The target was a WYL domain-containing protein from Duncaniella.

Target sequence: MGVTRQIGDKPRHVVIDIDSTQAPYIESKPFHRSQKVEQRFDDGSIRISLKVVINNELVRLILGYGGHAEVIAPPELRVKVAESVIKAADRYRE

Starting antibody Fv, numbered sequentially along each chain: VH: QVQLVQSGAEVKKPGSSVKVSCKASGGSFSSLPISWVRQAPGQGLEWMGRIDTGFGRTNYAQKFQGRVTITADKSTSTAYMELSSLRSEDTAVYYCARPESYDSELYGALDYWGQGTLVTVSS VL: DIQMTQSPSSVSASVGDRVTITCRASQGIYKSLAWYQQTPGKAPKLLIYAADKLQSGVPSRFSGSGSGTDFTLTISSLQPEDFATYYCQQSGLYPFTFGPGTKVDIK

The two are predicted to dock like this:
Amino acid sequence: MGVTRQIGDKPRHVVIDIDSTQAPYIESKPFHRSQKVEQRFDDGSIRISLKVVINNELVRLILGYGGHAEVIAPPELRVKVAESVIKAADRYRE
Amino acid sequence: QVQLVQSGAEVKKPGSSVKVSCKASGGSFSSLPISWVRQAPGQGLEWMGRIDTGFGRTNYAQKFQGRVTITADKSTSTAYMELSSLRSEDTAVYYCARPESYDSELYGALDYWGQGTLVTVSS
Amino acid sequence: DIQMTQSPSSVSASVGDRVTITCRASQGIYKSLAWYQQTPGKAPKLLIYAADKLQSGVPSRFSGSGSGTDFTLTISSLQPEDFATYYCQQSGLYPFTFGPGTKVDIK
Repeated sequence: MGVTRQIGDKPRHVVIDIDSTQAPYIESKPFHRSQKVEQRFDDGSIRISLKVVINNELVRLILGYGGHAEVIAPPELRVKVAESVIKAADRYRE
Repeated sequence: QVQLVQSGAEVKKPGSSVKVSCKASGGSFSSLPISWVRQAPGQGLEWMGRIDTGFGRTNYAQKFQGRVTITADKSTSTAYMELSSLRSEDTAVYYCARPESYDSELYGALDYWGQGTLVTVSS
Repeated sequence: DIQMTQSPSSVSASVGDRVTITCRASQGIYKSLAWYQQTPGKAPKLLIYAADKLQSGVPSRFSGSGSGTDFTLTISSLQPEDFATYYCQQSGLYPFTFGPGTKVDIK
């Protein structure tokens, strides 16, 4: 088990938007047993919620979906994912 | 150097609708969202909603849900805000605004603002 | 919805004064807070984003601080062009919301 950095030690309400290409897969194999579909949009995308501890494993999981997933809440997780995306993008800028 | 140019002032009767345009130039229209903010005379700023111009996804403030429609036309680099069932308290200057960069967008900041469109609702 | 408050609602100050404006969110927004300046008849201008990041082209006499629910905008030495209304805006959760504004007037 590697070092895990957490924003806190209790489960948080996490909200993520998933685009239409990944939504069917996320619905058939949820991120976590607490996953709920909160809203379905006309373009085929979905908004899901989770009750999970925010840690580096969660961040890596979300980053693995690239531009197919967007953290909506909480603000701490959204910013943590965004910082990782910015760093990655900067590595590839000419 | 993004510029946002809005349509001209309008005078409307109660119960009617208004559609304000916001034409963007000098940057990629589809990469960053456009938000709408209004300001009644002598009052503060009020966020109405936004559209992600690439995917067309909208987010509206609850107060305007059901009365506001925000759309975008990528071919003309123009966003629109339509407000229906107008009342006198909808008299305001309506602004479109957008972030400059991914950094400011991720923090929800609005770098570029249109000049504002005065909508007056009177009988 | 996240309610935003600002204090004071107005302040009278002289050129050279230090002015401090506070903004409070009804629930935690981490650092997802922006500050805007607005002069009469003009669109708002972004000063600070991410609570403490100075926007390009904004004078260094402007600074922001805070995290969570309590935020501060400071003007270290007020200039004639700084007489305006200042708004905070949260973007931690939809819908985004503005504070009611703080008017900085000439004494």

All structures and effects on binding described here were computed with a model rather than measured.

The first trial combined heavy-chain D103V, in CDR-H3, with light-chain G28M, in CDR-L1. The aspartate had only grazed target I86, and the glycine had grazed target P75. The predicted effect was negative, so the starting design remained the incumbent. The variant could not be placed on the target with confidence, which left no new contacts to inspect and no way to divide the blame between the two hydrophobic replacements.

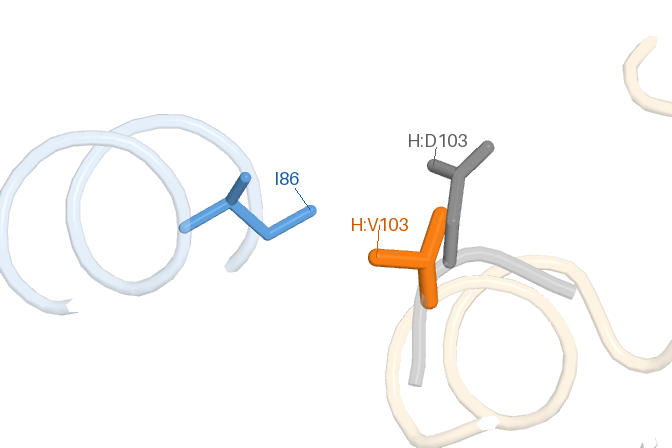
Heavy-chain D103V is overlaid on the incumbent's pose beside target I86, with the old side chain in gray, the new one in orange and the target in blue. These views use one predicted model apiece and draw its polar contacts as dashes; the text counts only contacts that most of the models share.

The second trial made the single swap Y102W in heavy-chain CDR-H3, where the tyrosine had been in marginal contact with target R93. It was predicted to be neutral and was not kept. The tryptophan packed against target I86, while heavy-chain L106 lost its own contact with that residue. The larger ring seemed to have traded one hydrophobic contact for another, with little net gain.

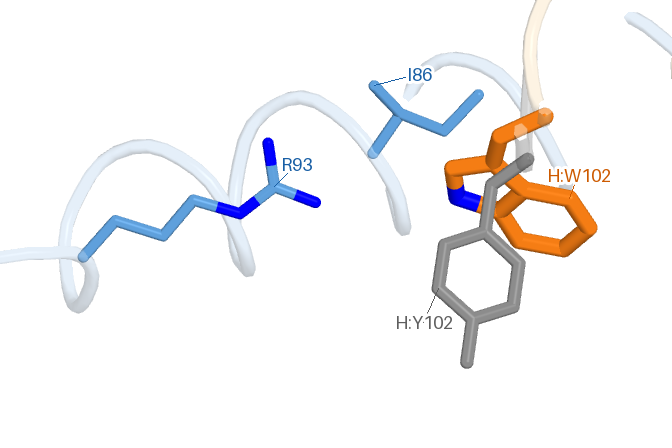
Heavy-chain Y102W is shown with target I86 and R93.

Next, two tyrosines were replaced together, through heavy-chain Y107S and light-chain Y30H. The first, in CDR-H3, had rested on target V79, and the second, in CDR-L1, had lain across target P75, E76 and V79. This pair was predicted to be deleterious, and no reliable pose emerged. Both swaps reduced the nonpolar surface available to the same stretch of target helix, a plausible cause, although this trial could not separate them.

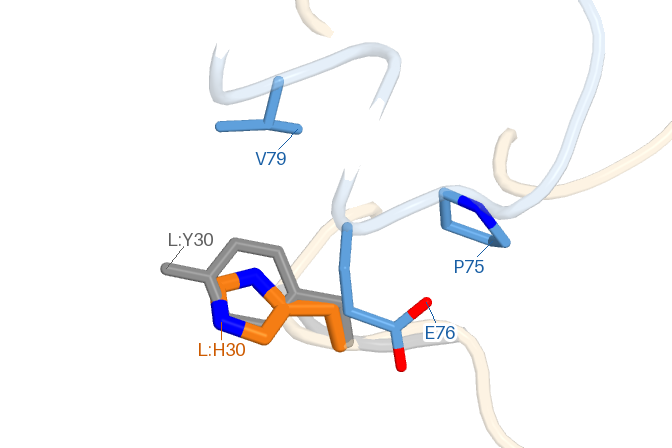
Light-chain Y30H is overlaid on the incumbent's pose next to target P75, E76 and V79.

Light-chain Y30Q was then tried alone, changing the residue that covered target P75, E76 and V79. Relative to the incumbent, its predicted effect was negative. The modelled complex was too uncertain to show where the glutamine went. Aromatic rings sit well against proline and valine, and a flexible, polar amide was probably a poor substitute for that broad, flat face.

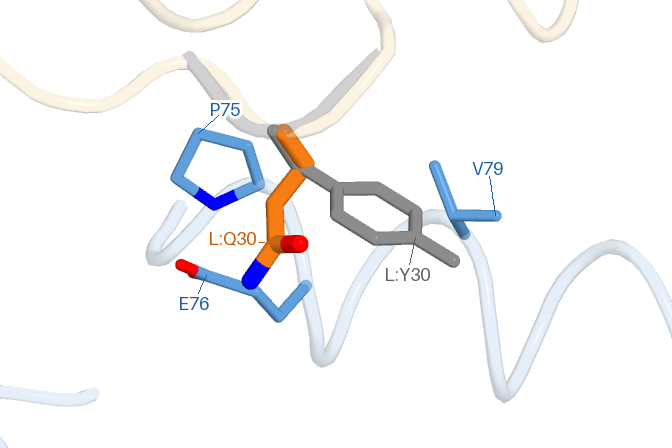
Light-chain Y30Q is superimposed on the incumbent's pose, with target P75, E76 and V79.

The fifth trial moved to CDR-L3 with light-chain G92F, at a glycine that had just reached target I72 and P75. The swap was predicted to be deleterious, and the variant had no dependable binding geometry. There may have been no room for a phenyl ring, or the loop may have needed a backbone conformation that glycine adopts more easily.

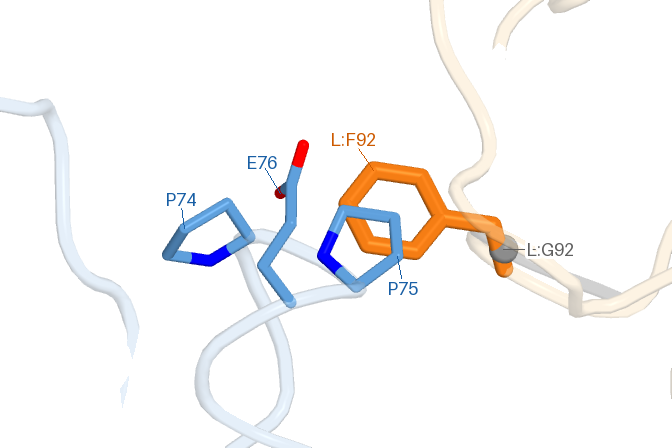
Light-chain G92F is laid onto the incumbent's pose near target P74, P75 and E76.

Heavy-chain F55L, in CDR-H2, came together with light-chain S32N, in CDR-L1. The phenylalanine had brushed D43 in a target loop, and the serine had brushed V79 on the target helix. For the two together, the predicted effect was negative. No trustworthy pose was obtained, and such faint starting contacts did not explain the loss.

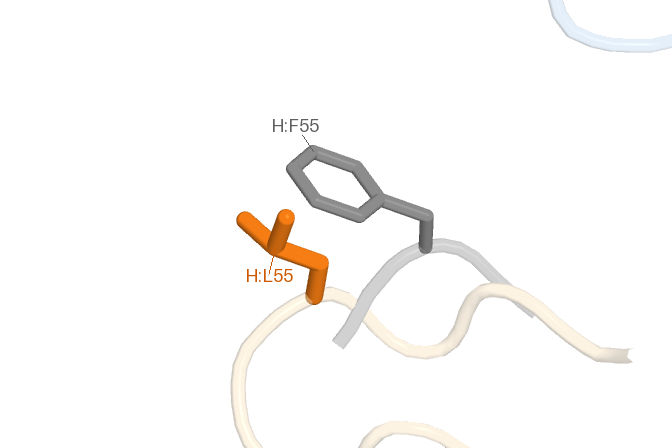
Heavy-chain F55L is shown with no target residue close enough to be drawn.

In the seventh trial, light-chain I29Y altered a CDR-L1 residue that had made only glancing contact with target P75. Tyrosine here was predicted to be deleterious, and its contacts could not be assigned with confidence. This position commonly points inward and supports the loop, so a bulkier side chain might have disturbed the placement of neighbouring light-chain Y30.

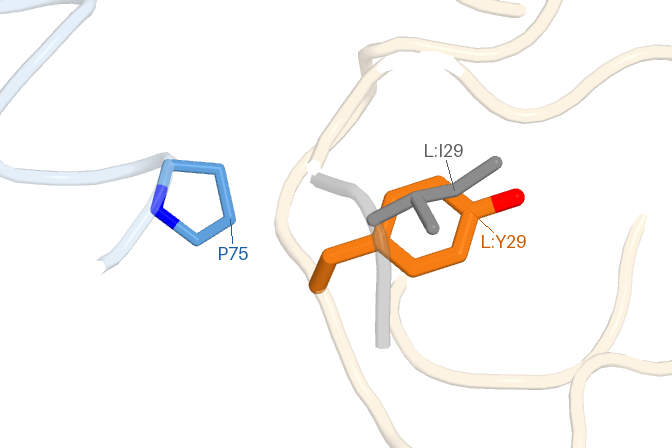
Light-chain I29Y is shown beside target P75.

The eighth trial paired light-chain Y30W with light-chain L93I. The tyrosine had packed on target P75, E76 and V79, while the leucine, in CDR-L3, had skimmed target I72 and A73. The predicted effect was negative, with no convincing arrangement of the complex. Keeping an aromatic ring at position 30 was not enough in this combination, but the cause could have been the larger indole, the branching of the isoleucine, or both.

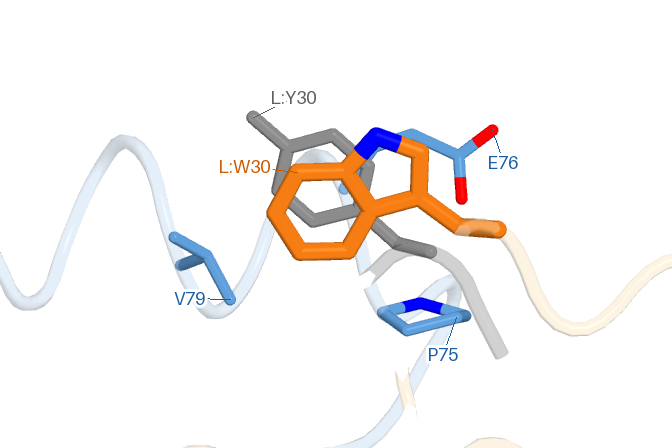
Light-chain Y30W appears with target P75, E76 and V79.

Light-chain Y30H then returned on its own, replacing the ring over target P75, E76 and V79 while heavy-chain Y107 stayed intact. It was predicted to be deleterious, so the starting design was still the incumbent. The pose was again uncertain, but the histidine alone evidently sufficed for a loss. Together with the glutamine result, this suggested that a smaller, more polar side chain could not reproduce the tyrosine's packing.

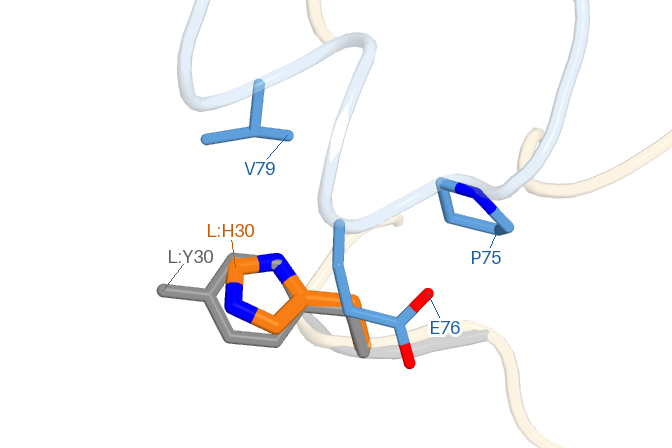
Light-chain Y30H is set onto the incumbent's pose alongside target P75, E76 and V79.

The tenth trial joined heavy-chain N59W to light-chain G28V. The asparagine, in CDR-H2, had made no consistent contact with the target, and the glycine had lain at the edge of target P75. Their combined predicted effect was negative, and the model did not settle on a credible pose. Both variants that replaced light-chain G28 had now fared badly, perhaps because the loop preferred glycine, but each carried a second swap that could equally have been responsible.

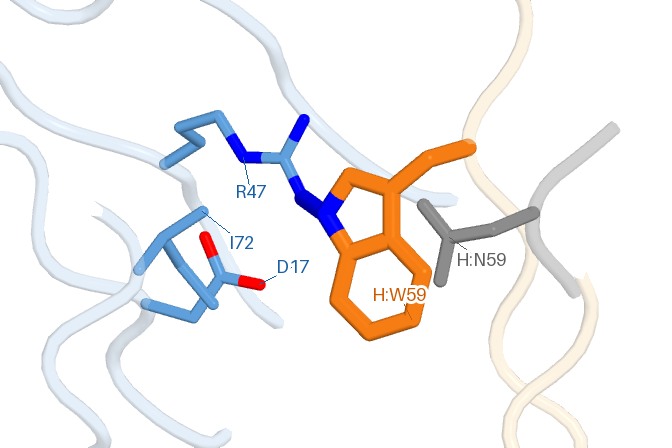
Heavy-chain N59W is shown with target D17, R47 and I72.

Heavy-chain Y102W was tried again, this time with heavy-chain E105G in the same CDR-H3 loop. The tyrosine had lightly touched target R93, and the glutamate had had no stable partner on the target. The predicted effect was positive, and this variant became the incumbent. The tryptophan packed on target I86, now without displacing heavy-chain L106, while the glycine made no steady contact. Since Y102W alone had been neutral, E105G appeared to make the difference, either by itself or in concert with the tryptophan. Glycine may have let the loop accommodate both hydrophobic residues, or removing a negative charge may have helped near a helix bearing several acidic residues.

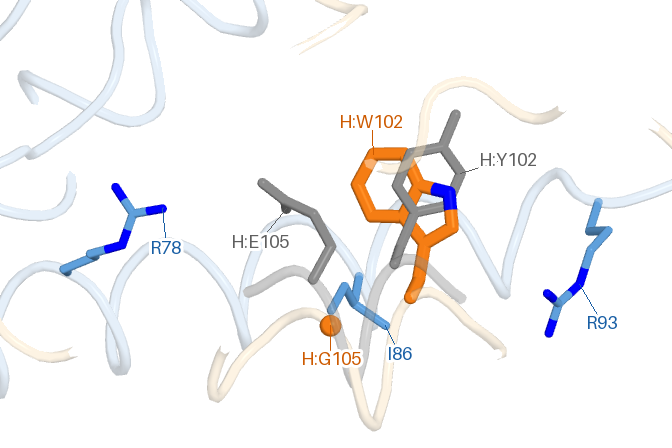
Heavy-chain Y102W and E105G are shown with target R78, I86 and R93.

On that background, heavy-chain D52L replaced a CDR-H2 aspartate that had sat close to target E70. The swap was predicted to be beneficial and was carried forward. The leucine formed no persistent contact with the target, so the gain most likely came from relieving repulsion between neighbouring carboxylates. Removing an unfavourable interaction can help even when nothing attractive takes its place.

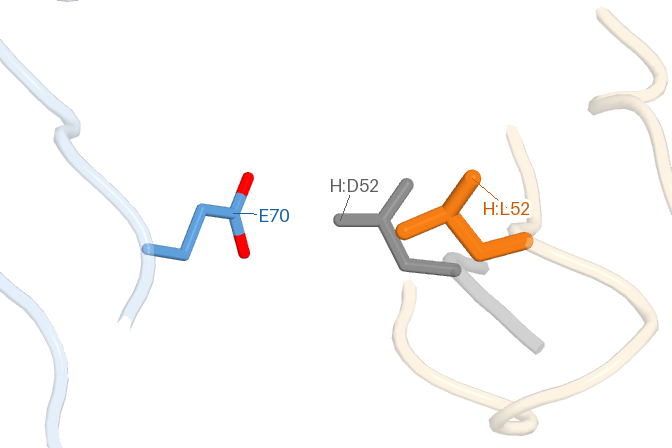
Heavy-chain D52L is shown near target E70.

The thirteenth trial introduced light-chain I29L, at the isoleucine on the fringe of target P75. Its predicted effect was neutral, and the incumbent kept its isoleucine. The leucine made the same faint contact with the proline. Set beside the earlier tyrosine result, albeit on a different background, this suggested that the position tolerated an aliphatic residue of similar size more readily than a large aromatic one.

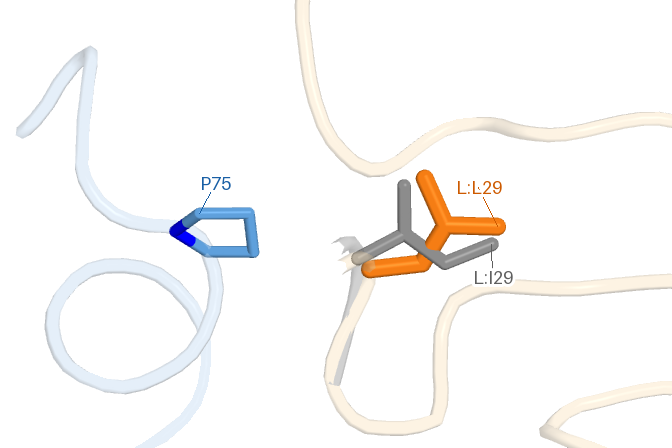
Light-chain I29L is shown beside target P75.

Heavy-chain L106I changed a CDR-H3 residue that, in the incumbent, lay against V79, A82 and I86 along one face of the target helix. The predicted effect was strongly positive, making this the new incumbent. The isoleucine packed on target A82, E83 and I86, and the contacts around it shifted. Heavy-chain Y107 moved from target V79 to E83, light-chain K31 gained a salt bridge to E83, and heavy-chain W102 no longer packed on target I86. Isoleucine is the same size as leucine but branches nearer the backbone. That difference in shape probably reseated the loop on the helix and allowed both antibody chains to engage E83.

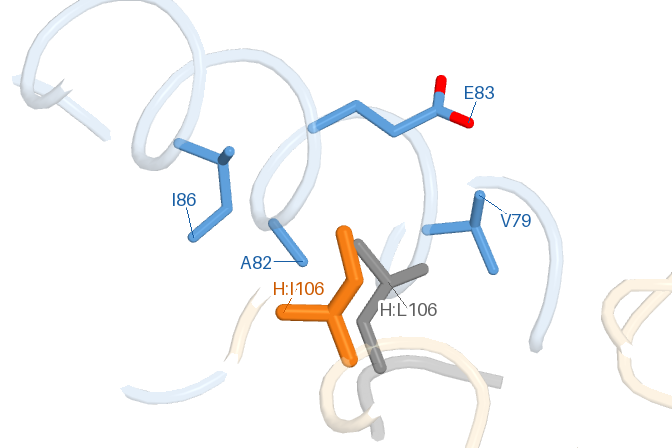
Heavy-chain L106I is shown with target V79, A82, E83 and I86.

Heavy-chain Y107R then replaced the tyrosine that both packed against target E83 and hydrogen-bonded to it. This swap was predicted to be strongly deleterious and was discarded. The arginine did form a salt bridge with target E83, but light-chain K31 lost its own. In effect, the arginine seemed to compete for a carboxylate that already had a partner, while giving up the packing of the aromatic ring.

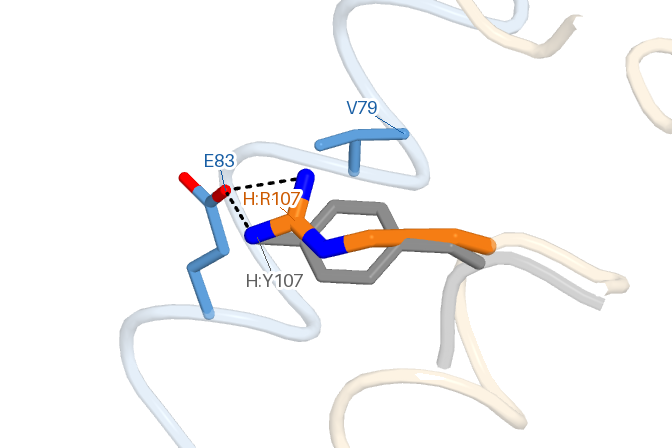
Heavy-chain Y107R is shown with target V79 and E83.

The best design overall therefore carried heavy-chain D52L, Y102W, E105G and L106I, with the light chain unchanged. Its interface was modelled with confidence, and the predicted effect relative to the start was strongly positive.

Final design: VH: QVQLVQSGAEVKKPGSSVKVSCKASGGSFSSLPISWVRQAPGQGLEWMGRILTGFGRTNYAQKFQGRVTITADKSTSTAYMELSSLRSEDTAVYYCARPESWDSGIYGALDYWGQGTLVTVSS VL: DIQMTQSPSSVSASVGDRVTITCRASQGIYKSLAWYQQTPGKAPKLLIYAADKLQSGVPSRFSGSGSGTDFTLTISSLQPEDFATYYCQQSGLYPFTFGPGTKVDIK

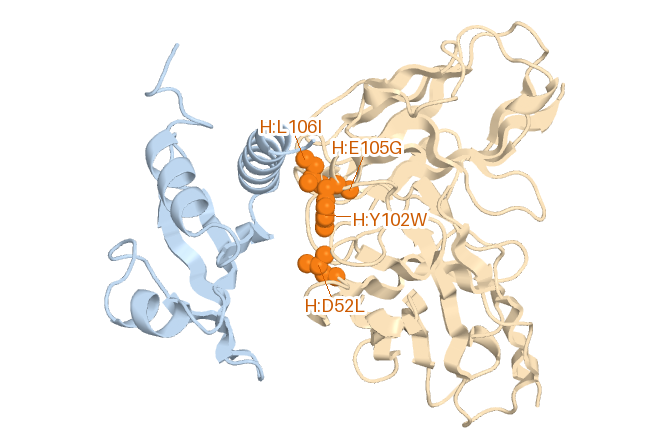
The whole final complex is shown with the target in pale blue, the binder in pale orange and the side chains that differ from the start as orange spheres.

Taken together, the predictions favoured a binder that fitted closely along the target's helical surface from P75 to I86. At one end they favoured tyrosine at light-chain 30, covering target P75, E76 and V79, with light-chain L93 packed nearby on target A73 and P75. Further along they favoured a beta-branched isoleucine at heavy-chain 106, against target A82, E83 and I86. Target E83 was best served by the ring and hydrogen bond of heavy-chain Y107 together with the positive charge of light-chain K31. Away from the helix, heavy-chain R57 kept a salt bridge to target D17 and a hydrogen bond to target S45, although no swap tested its importance.

Around those contacts, the predictions preferred an uncharged residue at heavy-chain 52, near target E70, and glycine at heavy-chain 105 in the company of W102. They disfavoured smaller polar residues at light-chain 30, bulky aromatics at light-chain 29 and 92, and a competing positive charge at heavy-chain 107. Like charges still lay close together at heavy-chain R50 and target R78, heavy-chain R57 and target R47, and heavy-chain D103 and target D90. Whether relieving them would improve predicted binding remained open, since the only swap among them, D103V, had come in a pair predicted to be deleterious.